The target was a fibronectin type III-like domain-containing protein from uncultured Acetatifactor sp.

Target sequence: YTSFSYSDLKIQGDGIAAPAVEKGAAVKVSFTVTNTGSCFGEETAQLYLRDLVSSTVKPGKELAGFKKVALHPGESRRVEFAVGSRQLRTLNRNLQWHVEPGGFRVMVGDNAADILLTGEFMLQA

Starting antibody Fv (heavy chain H: and light chain L:, each numbered sequentially): VH: EVQLVESGGGLVQPDGSLRLSCAVSGYTISDNDLFNWIRQTPGKGLEWVASVYGKGGTSYNPSVKGRITISRDGSKNTFYLQMNSLRAEDTAVYYCAKMYFGDGKRYLDVWGQGTLVTVSS VL: DIQLTQSPSSLSASVGDRVTITCRASKSLDNTDPHRLNWYQQKPGRAPKLLIYAASNLESGVPSRFSGSGSGTHFTLTISSLQPEDFATYYCQQGGLFSSTFGQGTKVEIK

All structures and effects described here were predicted, and none rests on a binding measurement.

H:Y53G was computed to be strongly unfavorable against the starting design, which served as the first template. H:Tyr53 in CDR-H2 had rested against target Pro101, Gly102 and Met122, whereas glycine only grazed target Val53. The binder shifted, gaining a salt bridge from H:Lys55 to target Glu100 but losing its hold on target Gln124, Ala125 and Leu117. The ring probably helped to seat the whole interface.

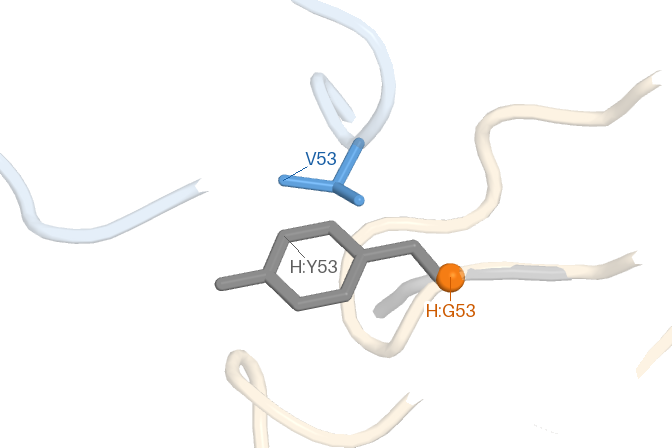
H:Y53G near target Val53, with the old binder laid onto the new pose (old side chain gray, new side chain orange, target residues blue). Here and below, any dashes link polar atoms that lie close in one sampled model; the text goes by what most predictions agree on, which may be fewer bonds.

L:T32S was computed to be neutral. L:Thr32 in CDR-L1 had only brushed target Thr118, and serine made no lasting contact, so the missing methyl group apparently mattered little.

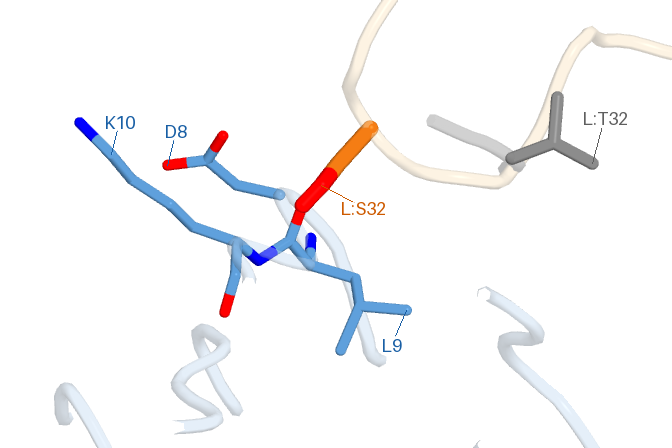
L:T32S with target Asp8, Leu9 and Lys10, the old binder laid onto the new pose.

The H:R106K+L:L97M mutant was less likely to bind, by the model. In CDR-H3, lysine kept the salt bridge to target Asp14 but lay against target Glu120 without the hydrogen bond that H:Arg106 had made to its backbone. In CDR-L3, L:Met97 preserved the leucine's contacts with target Glu120 and Met122 and also reached Phe121. Lysine has fewer hydrogen-bond donors than arginine, which may explain the decline, but the mutations were not tested separately.

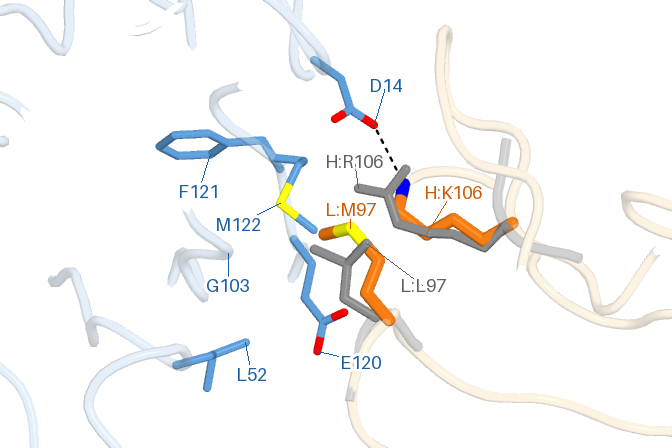
H:R106K+L:L97M with target Asp14, Glu120, Phe121 and Met122.

L:D30S left the predicted likelihood of binding about the same. Neither aspartate nor serine at this CDR-L1 position engaged the target consistently, and the template was kept.

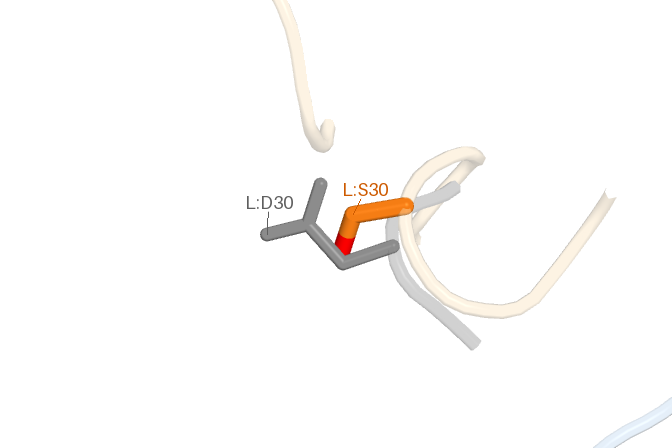
L:D30S, with no target residue close enough to be drawn.

H:G56K+H:G104P+L:N31D was computed to be unfavorable. H:Lys56 in CDR-H2 brought a positive charge close to target Arg93. H:Pro104 in CDR-H3 lost the glycine's backbone hydrogen bond to target Asp14, as expected of a residue with no amide hydrogen. In CDR-L1, L:Asp31 retained both the packing on target Leu117 and the backbone pairing with Thr118. The heavy-chain mutations were thus the more plausible causes, although neither was isolated.

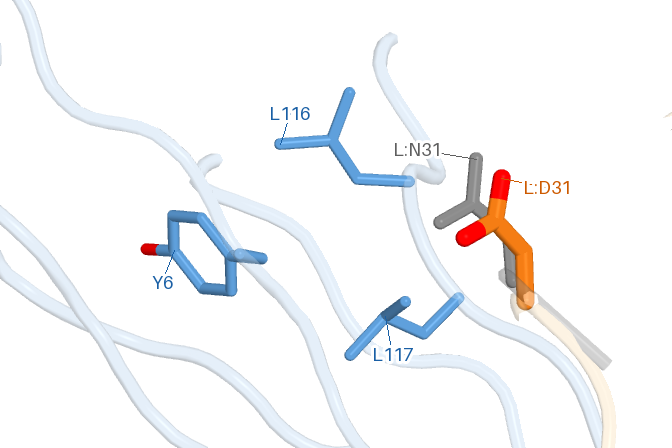
L:N31D with target Tyr6, Leu116 and Leu117.

With H:F101Y, the antibody was more likely to bind, by the model. The CDR-H3 ring still lay against target Met122 and Gln124, and the tyrosine added a hydrogen bond to Gln124. Its hydroxyl appeared to suit a spot where a nonpolar side chain adjoins a polar one. This mutant became the template.

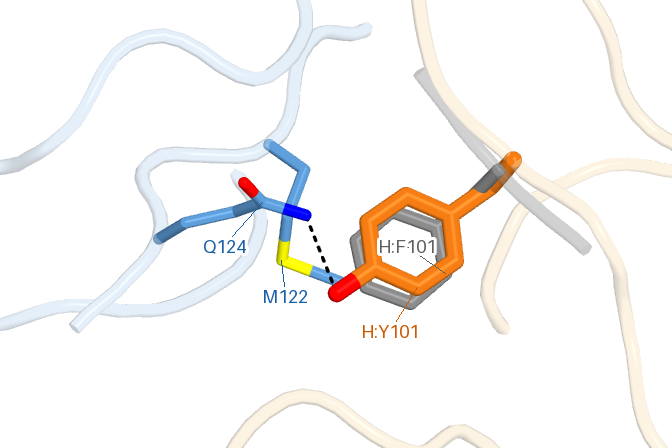
H:F101Y with target Met122 and Gln124.

H:Y53F+L:G96R was computed to be favorable. H:Phe53 covered target Pro101, Gly102 and Met122 as tyrosine had, suggesting that this patch needed the ring rather than the hydroxyl. L:Arg96 in CDR-L3 replaced a glycine that had grazed target Glu120, and it sat near the similarly charged target Arg105. Hydrogen bonds were lost from the H:Asp103 backbone to target Asp14 and from H:Arg106 to the target Glu120 backbone. The contacts did not explain the gain. Both mutations were carried forward.

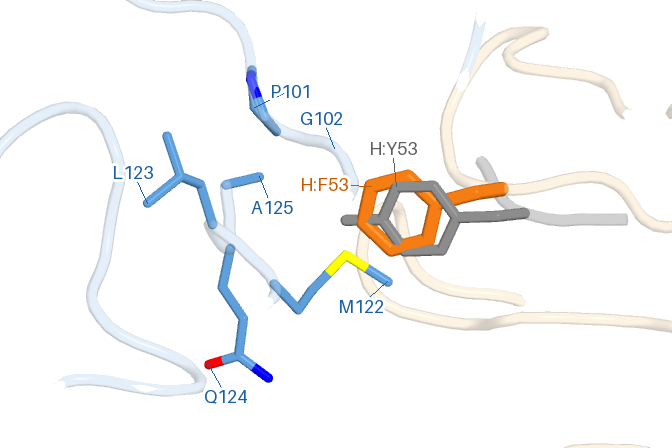
H:Y53F with target Pro101, Gly102, Met122 and the neighboring Leu123 to Ala125.

H:N32R made the antibody far less likely to bind, by the model. H:Asn32 in CDR-H1 had packed against target Gln124 and hydrogen-bonded to the backbone of Ala125. Arginine kept only the packing. The bond from H:Tyr101 to target Gln124 also disappeared, as did the backbone pairing of L:Asp33 with target Thr118. A short amide probably fitted this end of the target chain better than a long, charged side chain.

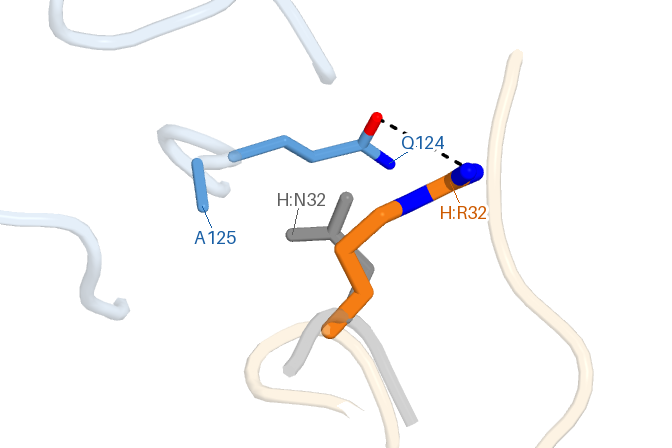
H:N32R with target Gln124 and Ala125.

For H:S59G+L:D30N, the computed effect was negligible. H:Ser59 in CDR-H2 gave up a marginal contact with target Leu52, and L:Asn30 remained unengaged. The H:Asp103 backbone gained hydrogen bonding to target Asp14, but the mutant did not displace the template.

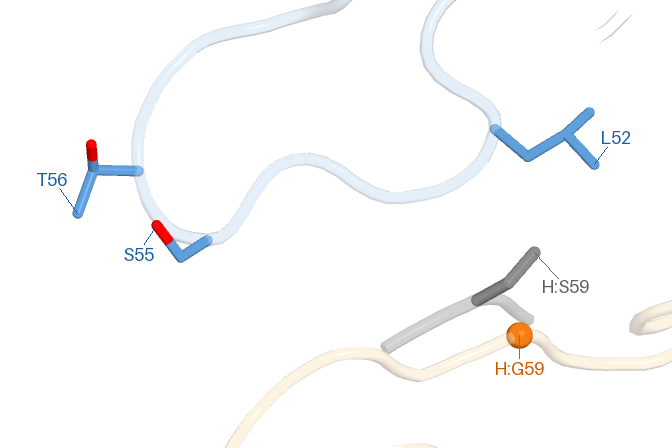
H:S59G with target Leu52, Ser55 and Thr56.

H:N32V+H:S59N was computed to be highly unfavorable. H:Val32 met target Pro101 instead of Gln124 and Ala125, while H:Asn59 only skimmed target Arg105. The binder moved, taking H:Phe53 from target Pro101 and Gly102 toward Leu52 and Val53 and breaking the bond between H:Tyr101 and target Gln124. Valine has no side-chain hydrogen-bonding group, so the result fitted a need for H:Asn32, though H:S59N may have contributed.

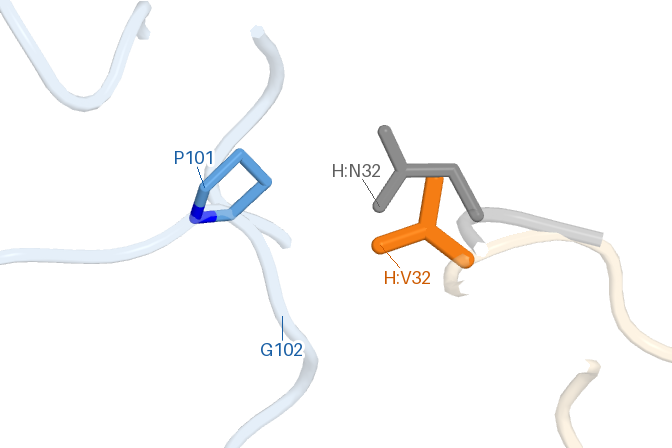
H:N32V with target Pro101 and Gly102, the old binder laid onto the new pose.

By the model, the H:T58A mutant was about as likely to bind as the template. Threonine and alanine both made only glancing contact with target Val53, suggesting that this CDR-H2 side chain carried little of the interface.

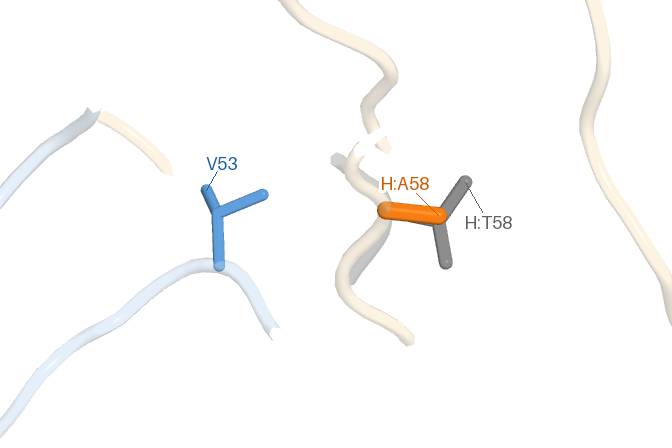
H:T58A with target Val53.

L:D30N alone was computed to be neutral and was not retained. The residue again had no stable partner on the target, and a regained backbone hydrogen bond from H:Asp103 to target Asp14 brought no evident advantage.

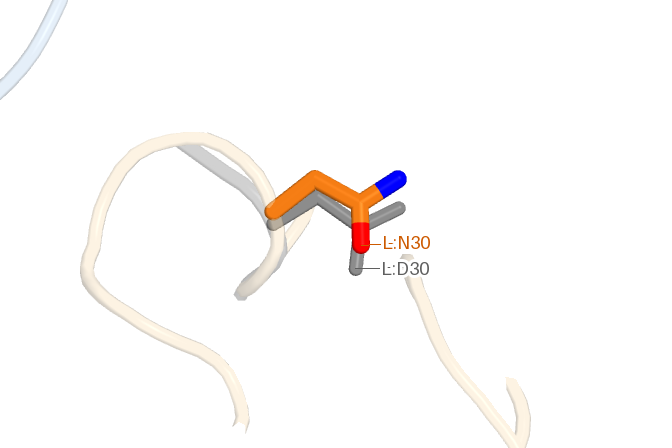
L:D30N, with no target residue near enough to be shown.

The H:Y60Q+H:R106T mutant was less likely to bind, by the model. Position H:60 in CDR-H2 had no persistent contact before or after. H:Arg106, however, had formed salt bridges with target Asp14 and Glu120 in this template, and the short, neutral threonine engaged neither. New packing of L:Arg96 on target Glu120 and of L:Leu97 on target Phe121 did not compensate. The lost charge pairing was the likelier cause.

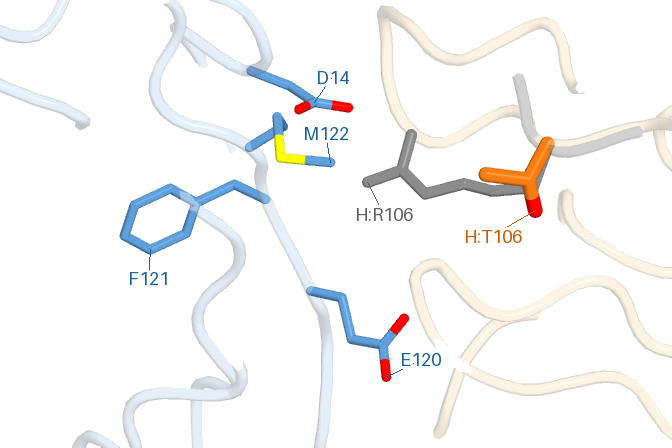
H:R106T with target Asp14, Glu120, Phe121 and Met122.

H:L34Q was computed to be very unfavorable. H:Leu34 in CDR-H1 had made only slight contact with target Met122, yet its replacement shifted the pose. H:Asn32 left target Gln124 and Ala125, H:Phe53 slid from target Pro101 to Val53, and H:Lys55 picked up target Val53 and Glu100. The direct contact seemed too small to account for this, so the nonpolar leucine may have supported the surrounding binding loops.

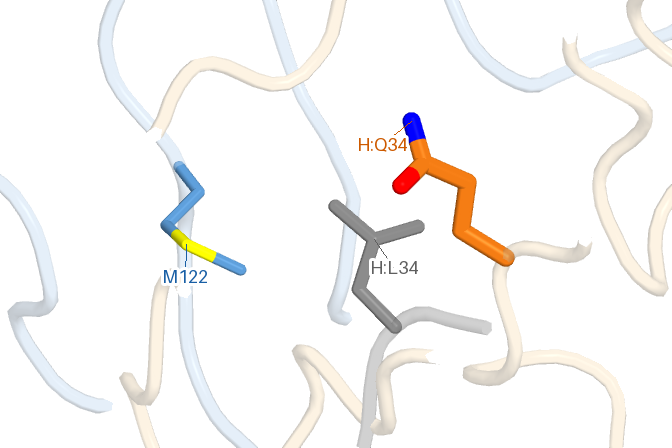
H:L34Q with target Met122.

H:S59R+H:G102I+H:R106K left the antibody much less likely to bind, by the model. No reliable pose was obtained, so the new contacts could not be assessed. In the template, H:Ser59 had grazed target Leu52, H:Gly102 in CDR-H3 had grazed target Asp14, and H:Arg106 had paired with target Asp14 and Glu120. Crowding at the formerly small residues or loss of the arginine could each have been responsible.

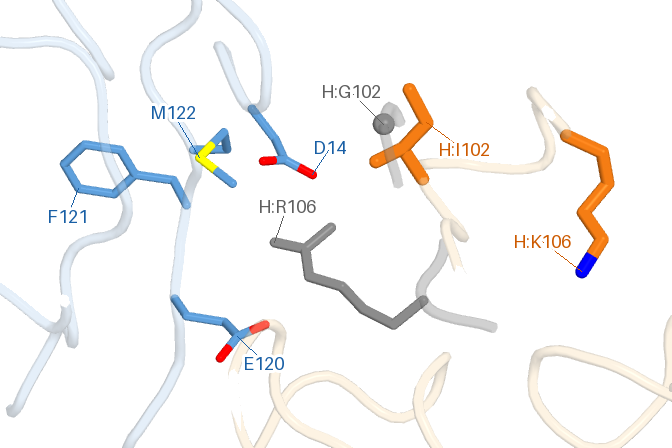
H:G102I and H:R106K with target Asp14, Glu120, Phe121 and Met122, the mutant laid onto the template's pose.

H:G57K+H:G104N+L:R36S was computed to be favorable. In CDR-H2, where glycine had scarcely reached target Val53, H:Lys57 packed against it and formed a salt bridge with target Glu100, using both its hydrocarbon stem and its charged tip. H:Asn104 kept the backbone hydrogen bond to target Asp14 and added a bond to the backbone of Ile11. L:Ser36 in CDR-L1 gave up what had become a marginal contact with target Glu120. The new heavy-chain contacts plausibly explained the gain, but individual contributions were not resolved. All three mutations were kept.

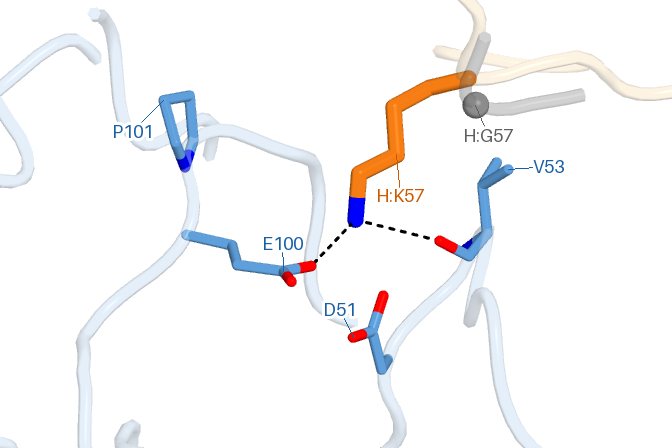
H:G57K with target Asp51, Val53, Glu100 and Pro101.

This last mutant was the best design overall, differing from the start by H:Y53F+H:G57K+H:F101Y+H:G104N+L:R36S+L:G96R. Its interface was predicted with confidence, and it was far more likely to bind than the starting antibody, by the model.

Final sequence: VH: EVQLVESGGGLVQPDGSLRLSCAVSGYTISDNDLFNWIRQTPGKGLEWVASVFGKGKTSYNPSVKGRITISRDGSKNTFYLQMNSLRAEDTAVYYCAKMYYGDNKRYLDVWGQGTLVTVSS VL: DIQLTQSPSSLSASVGDRVTITCRASKSLDNTDPHSLNWYQQKPGRAPKLLIYAASNLESGVPSRFSGSGSGTHFTLTISSLQPEDFATYYCQQGRLFSSTFGQGTKVEIK

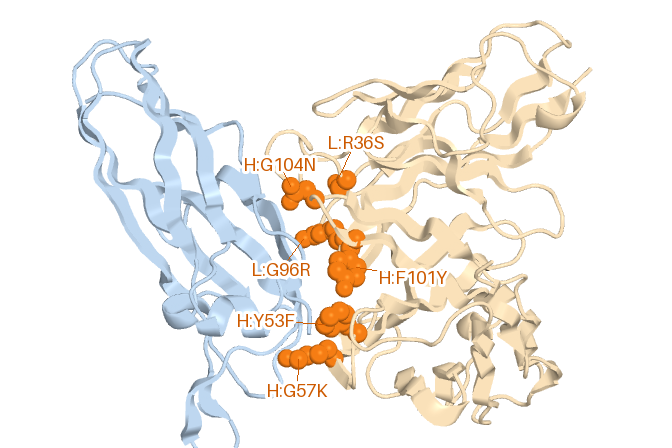
The final complex, with the target in pale blue, the binder in pale orange and the side chains that differ from the start as orange spheres.

Overall, the predictions favored nonpolar cover around target Met122. This came from an aromatic ring at H:53, which also spanned target Pro101 and Gly102, and from tyrosine at H:101, which also hydrogen-bonded to target Gln124. L:Leu97 and L:Phe98 extended the cover to target Leu52. Around this center, the favored design used short amides at H:32 and H:104 to bond to the target backbone at Ala125 and Ile11, and L:Asn31 and L:Asp33 paired with the backbone of target Thr118. Target Asp14 and Glu120 were met by arginine at H:106, and target Glu100 by lysine at H:57, although support for these residues and for H:Asn104 came only from combined mutants.

The predictions argued most clearly against removing the H:53 ring, replacing H:Asn32, or exchanging H:Leu34 for the polar glutamine. Mutants with lysine or threonine at H:106, or with proline at H:104 and lysine at H:56, also fared worse. Modest changes at the peripheral positions L:30, L:32 and H:58 were tolerated but offered no predicted gain.